Researcher: The target is a phosphoesterase from a Bacillota bacterium.

Target sequence: MKVGLISDTHIPYRARHLPKEIFTLFSQVDLILHAGDLLELSVIGDLSVLAPVEAVAGNVDSFEVRAKLPRRRLLQLEDAAVGLIHGDGSGYDTPGRALRAFPDADCVVFGHSHRPMIEIRGGKLLVNPGSACDPRTMPEPTVGFLYIEADGMRAEIVGLHSGQVTQGPWHKYGG

Starting minibinder: MLRFEKFKNPKLGISEDGNIIVIANIKENFIAVVKDGRVVKKFPVEIAEKFTDEEMERLYEEVR

The two are predicted to dock like this:
Amino acid sequence: MKVGLISDTHIPYRARHLPKEIFTLFSQVDLILHAGDLLELSVIGDLSVLAPVEAVAGNVDSFEVRAKLPRRRLLQLEDAAVGLIHGDGSGYDTPGRALRAFPDADCVVFGHSHRPMIEIRGGKLLVNPGSACDPRTMPEPTVGFLYIEADGMRAEIVGLHSGQVTQGPWHKYGG
Amino acid sequence: MLRFEKFKNPKLGISEDGNIIVIANIKENFIAVVKDGRVVKKFPVEIAEKFTDEEMERLYEEVR
């Protein structure tokens, strides 16, 4: 199973529209996960022409968005439990906050920091795809992929300008 | 003129500059046109797999 990972699009304020590269990069995914800070629901509509979209609300999403999107989702994707959360809260420990929100997940996908990240921590895969539109201090905007197999998973981060792929380690379930 | 990707679903026709993408979603049976990163057309069809390259080119010409 191939999953597209996107977060922190901040449309229309940080970008008017989705980067055009998304529509080719995500064209063959089975599912798209959006980890919050959209900021318009039209972002989901635009992505949905490629694949089903599961999204959560982030800290700067409007009341309208928060009325339609949950703050967190726990998804069963084939044999994997995948948590989806924006990761906002007090302090600077976004990855730790995301991890603690899903004690029973194999993988947690989060956003908020705009910093791409792939890490195995506490026997779980943590993935932040970064921001597709607003990289801040990062070299370029990014998206991610999650590849789910029968006995494990792997994540990747892709730079939208360079096309550079950063592959994460193989994560075996239960370990 | 569109360049067509060899994908099973969705089928994509992509303009030379990549700013216009015509999408035939075979699984859900709709056609969509994306211009500059936003969906500008979307409509259902009976069988999207039968939507021809020529029909997709016509949609491209309508929005270019």
């Amino acid at each position: 199973m191939k999953v597209g990972l996107i977060s922190d699009t901040h449309i229309p304020y940080r970008a008017r529209h989705l980067p055009k590269e998304i529509f080719t990069l995500f064209s063959q995914v089975d599912l798209i996960l959006h980890a919050g800070d959209l900021l318009e629901l039209s972002v989901i509509g635009d992505l949905s022409v490629l694949a089903p979209v599961e999204a959560v609300a982030g800290n700067v999403d409007s009341f309208e968005v928060r009325a339609k999107l949950p703050r967190r989702r726990l998804l069963q994707l084939e044999d994997a439990a995948v948590g989806l959360i924006h990761g906002d809260g007090s302090g600077y420990d976004t990855p730790g906050r995301a991890l603690r929100a899903f004690p029973d997940a194999d993988c947690v996908v989060f956003g908020h920091s705009h910093r791409p990240m792939i890490e195995i921590r506490g026997g779980k895969l943590l993935v932040n795809p970064g921001s597709a539109c607003d990289p801040r201090t990062m070299p370029e905007p990014t998206v991610g992929f999650l590849y789910i197999e029968a006995d494990g998973m792997r994540a990747e981060i892709v730079g939208l300008h360079s096309g550079q792929v950063t592959q994460g380690p193989w994560h075996k379930y239960g370990g | 003129m569109l360049r067509f990707e060899k994908f099973k679903n969705p089928k994509l026709g992509i303009s030379e500059d990549g700013n216009i993408i015509v999408i035939a979603n075979i699984k859900e049976n709709f056609i969509a046109v994306v211009k500059d990163g936003r969906v500008v057309k979307k409509f259902p069809v009976e069988i999207a797999e039968k939507f021809t390259d020529e029909e997709m080119e016509r949609l491209y010409e309508e929005v270019r």

Modeller: All structures and binding effects here are computed predictions, not experimental measurements.

Researcher: What do N19H and D36P do to the binder? Asn19 hydrogen-bonds to target Lys20, and Asp36 grazes target His17 and Leu18.

Modeller: They bring a large predicted loss, with no reliable placement on the target. Proline may distort its loop, but the mutations aren't tested separately.

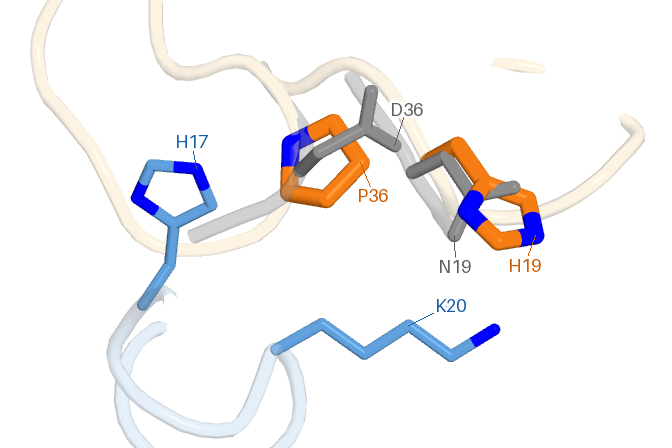
D36P and N19H near target His17 and Lys20, with old side chains gray, new ones orange and target residues blue. Here and below, any dashes link polar atoms that lie close in one sampled model; the text goes by what most predictions agree on, which may be fewer bonds.

Researcher: What about I47D? Binder Ile47 is a loop residue without lasting target contact.

Modeller: Predicted affinity increases, making this the best design so far. Asp47 stays off the target too, so any effect is probably indirect. Binder Phe7 gains contact with target Ser27, while binder Ile23 loses target Val49.

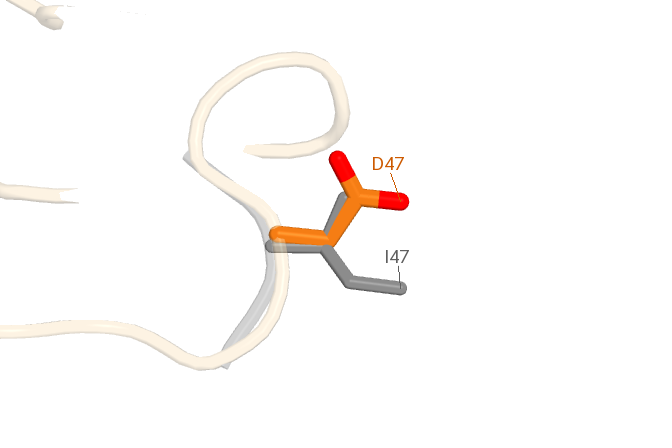
I47D, with no target residue close enough to draw.

Researcher: On that design, what about F30L with D36E? Phe30 rests against target Val49, and Asp36 now has a backbone hydrogen bond with target His17.

Modeller: Predicted affinity is essentially unchanged, so neither is kept. Leu30 still meets Val49, suggesting a smaller hydrophobic side chain can serve. Glu36 only brushes His17 and Leu18.

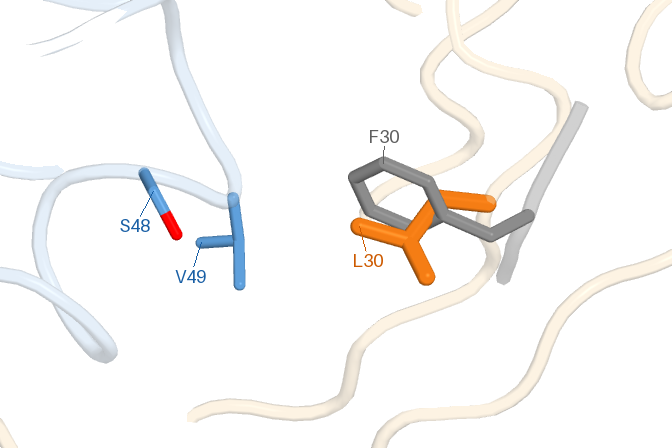
F30L beside target Ser48 and Val49.

Researcher: And F7Y with A32P? Phe7 lies against target Ser27 and Gln28, and Ala32 against target Val49.

Modeller: The predicted loss is large. Tyr7 retains only Gln28. Pro32 still touches Val49, but binder Asn25 and Phe30 let go of it. Proline may disrupt the strand, though tyrosine could contribute.

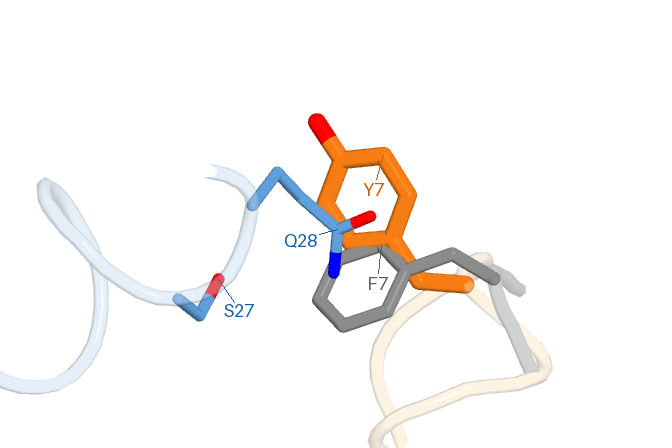
F7Y beside target Ser27 and Gln28.

Researcher: How about changing those phenylalanines together, with F7L and F30H?

Modeller: Predicted affinity decreases. Leu7 keeps target Gln28 but misses Ser27, while His30 touches target Val49 and hydrogen-bonds to its backbone. That bond may not repay the lost hydrophobic surface.

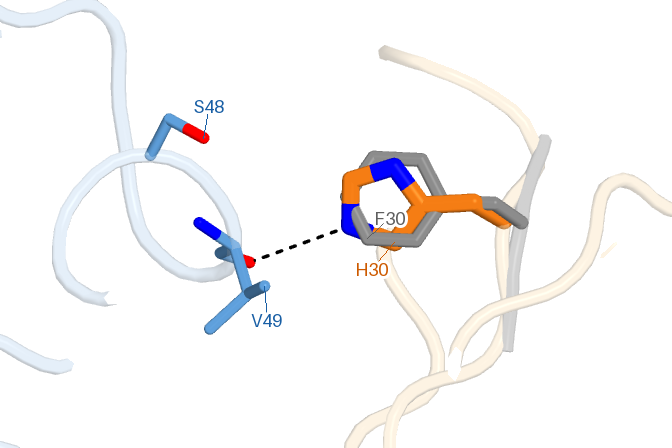
F30H beside target Ser48 and Val49.

Researcher: What follows from L12W and N19D? Leu12 contacts target Ser27, and Asn19 bonds to target Lys20.

Modeller: A large predicted loss. Trp12 reaches target Thr24 and Ser27, but Asp19 doesn't hold Lys20 despite their opposite charges. The backbone bond between binder Gly37 and target Leu18 also goes. Tryptophan's bulk may shift the binder.

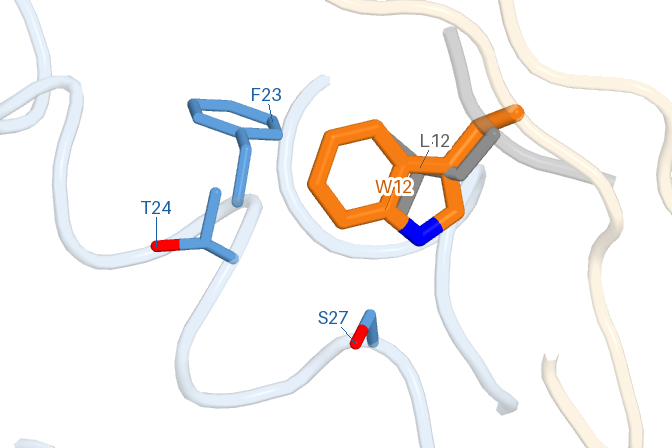
L12W near target Phe23, Thr24 and Ser27.

Researcher: What does K27R do? Binder Lys27 just skims target Asp30.

Modeller: Predicted affinity drops. Arg27 only grazes target Asp30, Ala51 and Pro52, and binder Asn9 loses its backbone hydrogen bond with target Gln28. Keeping the charge apparently isn't enough.

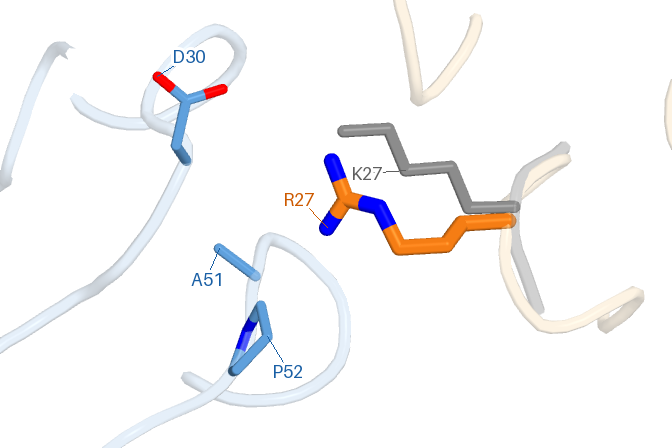
K27R near target Asp30, Ala51 and Pro52.

Researcher: Consider F7N with A32I, where the old residues cover target Ser27 and Gln28, and Val49, respectively.

Modeller: Predicted affinity falls sharply, and no dependable complex emerges. Asparagine removes the aromatic surface and isoleucine may crowd Val49. Either could be responsible.

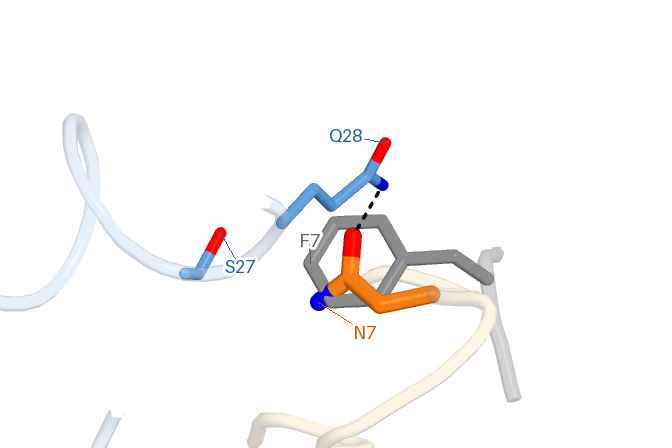
F7N beside target Ser27 and Gln28.

Researcher: And A32W with K42L? Ala32 meets target Val49, while Lys42 lightly touches target Ser48 and Val49.

Modeller: This mutant has a large predicted loss and no trustworthy binding position. Tryptophan plausibly overfills alanine's space, although leucine's part is unknown.

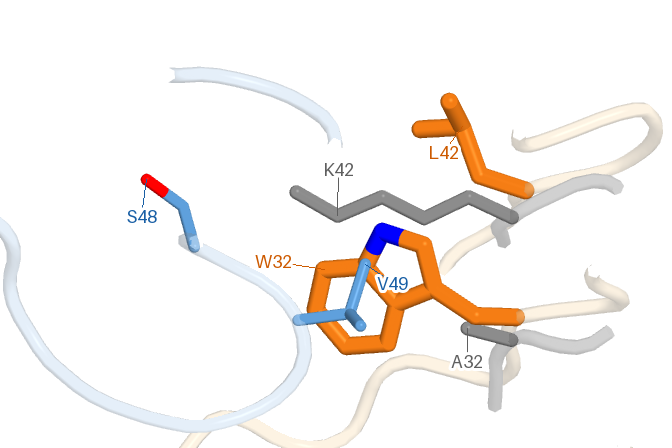
A32W and K42L near target Ser48 and Val49.

Researcher: What about P10Q and L12M? Pro10 brushes target Ser27 and Gln28, and Leu12 rests on Ser27.

Modeller: They give a predicted gain and become the best design so far. Gln10 hydrogen-bonds to the backbone of target Ser27 and Leu50, which may explain it, while Met12 keeps the Ser27 contact. Binder Lys8 gains a salt bridge to target Asp30, though binder Asn9 loses its Gln28 bond.

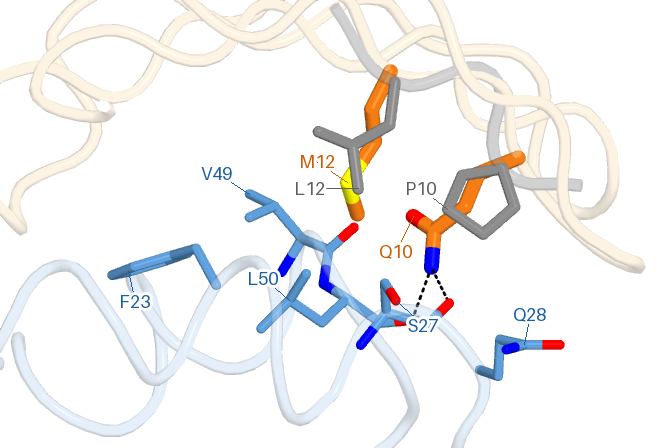
P10Q and L12M near target Phe23, Ser27, Gln28, Val49 and Leu50.

Researcher: Does F4Y matter? Binder Phe4 has no persistent target contact.

Modeller: Predicted affinity holds level, and it isn't kept. Tyr4 doesn't engage the target either.

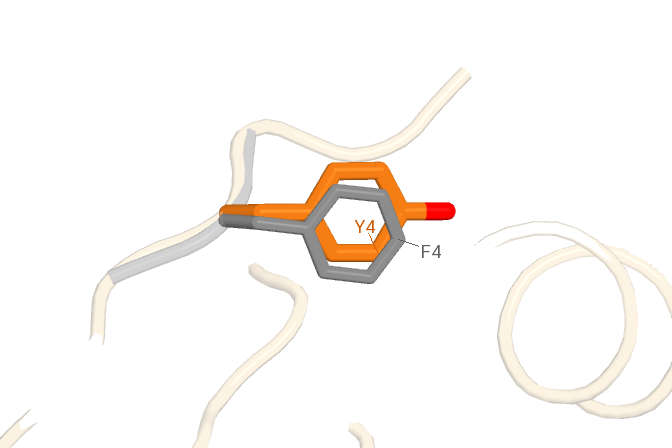
F4Y, with no target residue within drawing range.

Researcher: How do Q10V and G37F fare? Gln10 has those backbone bonds, and Gly37 pairs backbone to backbone with target Leu18.

Modeller: There is little predicted change, so both are left behind. Val10 contacts target Leu50, and Phe37 lies against target His17, Lys20 and Phe23. Binder Asp17 and Asn19 lose their bonds to Lys20, so new packing may merely offset lost hydrogen bonds.

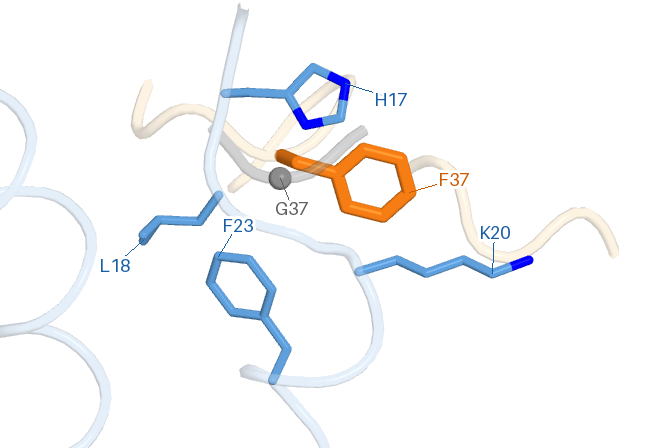
G37F near target His17, Leu18, Lys20 and Phe23.

Researcher: What about A32E with V39I? Both old residues touch target Val49, and Val39 also contacts target Asp46, including through a backbone hydrogen bond.

Modeller: Predicted affinity decreases steeply, leaving no credible docked arrangement. A charge against hydrophobic Val49 is the likelier problem, but isoleucine might also crowd it.

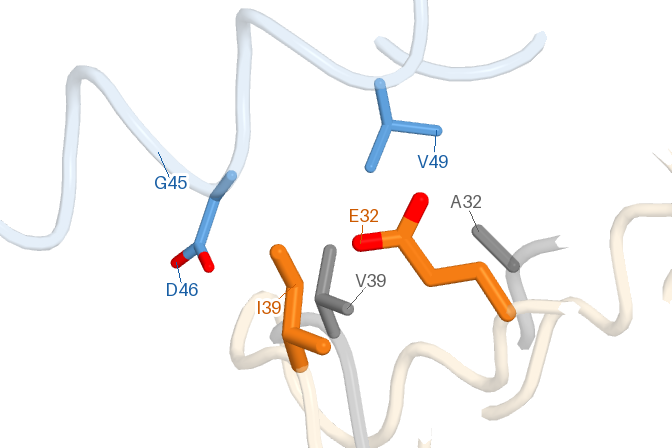
V39I and A32E near target Gly45, Asp46 and Val49.

Researcher: And Q10E alone, changing the amide that bonds to target Ser27 and Leu50?

Modeller: The result is a predicted loss. Glu10 only rests against Ser27. Unlike glutamine, charged glutamate cannot donate hydrogen bonds to backbone carbonyls, and it offers Leu50 a poor hydrophobic partner, which probably explains the decline.

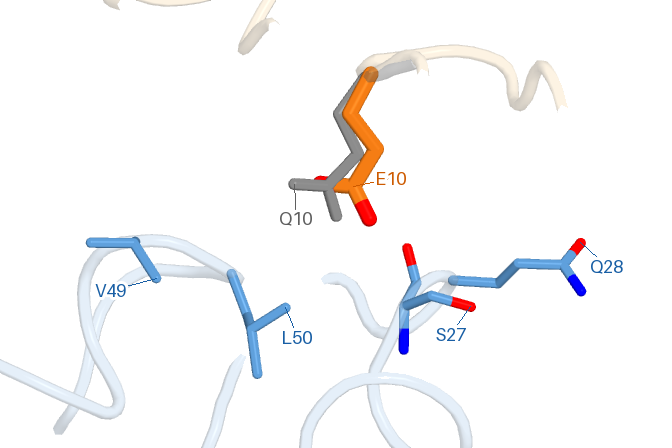
Q10E near target Ser27, Gln28, Val49 and Leu50.

Researcher: What does I21P do? Ile21 sits in a binder strand, against target Phe23.

Modeller: It causes a large predicted loss. Pro21 leaves the target, and the bonds from binder Lys8 to target Asp30 and binder Asp17 to target Lys20 disappear. Proline likely both removes hydrophobic packing and disturbs the strand.

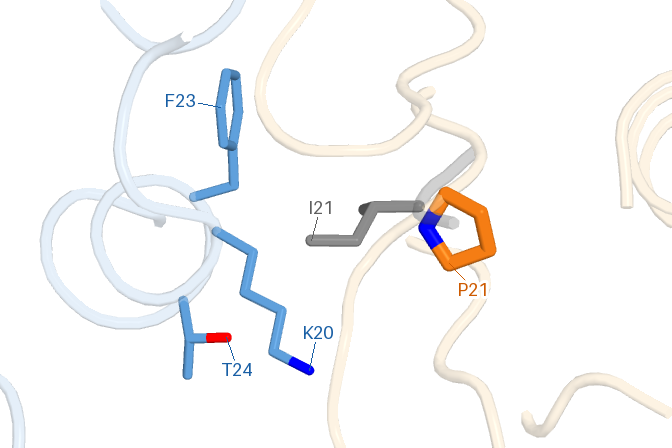
I21P near target Lys20, Phe23 and Thr24.

Researcher: How about Q10L with V45A? Gln10 bonds to target Ser27 and Leu50, while loop residue Val45 has no regular target contact.

Modeller: Predicted affinity rises, and this is now the best design so far. Leu10 settles against Leu50, while Ala45 stays off the target. Hydrophobic packing seems able to replace glutamine's bonds, though alanine may help indirectly.

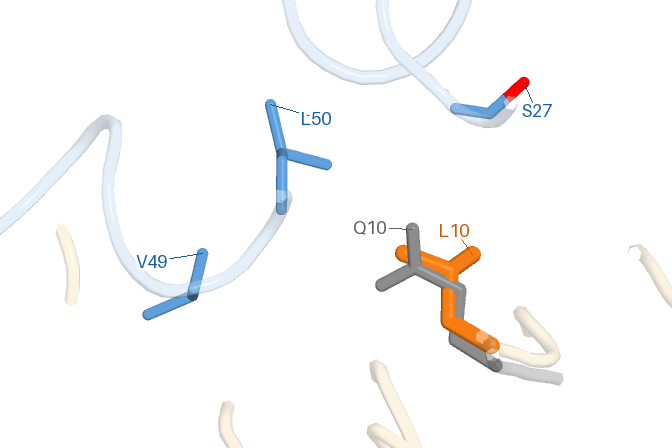
Q10L near target Ser27, Val49 and Leu50.

Researcher: What if N19Y replaces the asparagine that bonds to target Lys20?

Modeller: Predicted affinity stays about the same, so Asn19 remains. Tyr19 makes no lasting contact and binder Gly37 loses its Leu18 bond, but binder Arg38 gains a salt bridge to target Asp46, perhaps compensating.

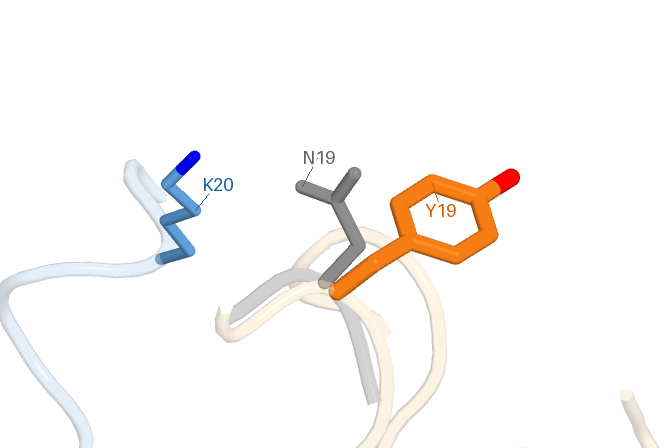
N19Y beside target Lys20.

Researcher: And G18R with N25L? Gly18 grazes target Lys20, and Asn25 hydrogen-bonds to the backbone of target Val49.

Modeller: The predicted loss is large. Arg18 still only grazes Lys20. Leu25 touches Val49 without the hydrogen bond, and binder Phe30 loses that residue. Losing either asparagine's anchor or glycine's loop flexibility could explain it.

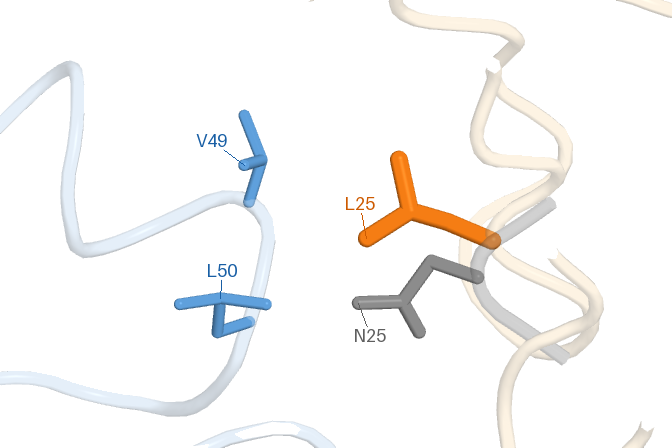
N25L beside target Val49 and Leu50.

Researcher: Which design is best overall?

Modeller: The one carrying P10L, L12M, V45A and I47D relative to the start. It shows a large predicted gain and a confidently modelled interface.

Final sequence: MLRFEKFKNLKMGISEDGNIIVIANIKENFIAVVKDGRVVKKFPAEDAEKFTDEEMERLYEEVR

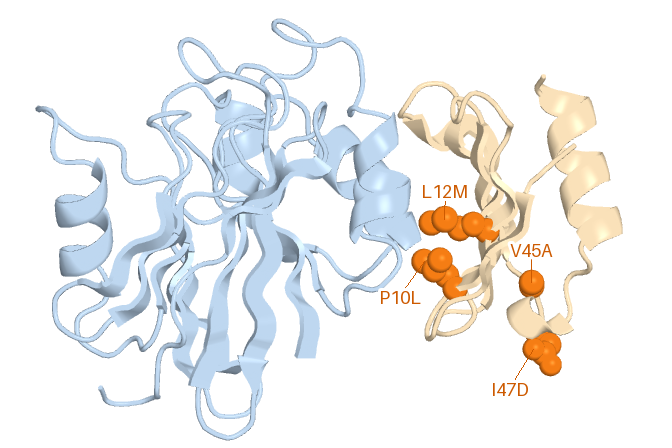
The final complex, with the target pale blue, the binder pale orange and side chains differing from the start as orange spheres.

Researcher: What does this target want from a binder?

Modeller: The predictions favor hydrophobic side chains on intact strands. Binder Ile21 and Val34 cover target Phe23, while binder Ile23, Phe30, Ala32 and Val39 surround target Val49. Position 32 seems best kept small, although every replacement comes with another mutation. Position 10 suits leucine against target Leu50, or a hydrogen-bonding glutamine, and binder Phe7 and Met12 cover target Ser27.

Polar contacts frame that core: binder Asn25 to the Val49 backbone, Lys8 to target Asp30, and the backbone bonds of binder Gly37 and Val39 with target Leu18 and Asp46. The bond from binder Asn19 to target Lys20 appears replaceable. The predictions argue against proline at 21, glutamate at 10 and arginine at 27, and more tentatively against bulk, charge or proline at 32 and giving up Phe7.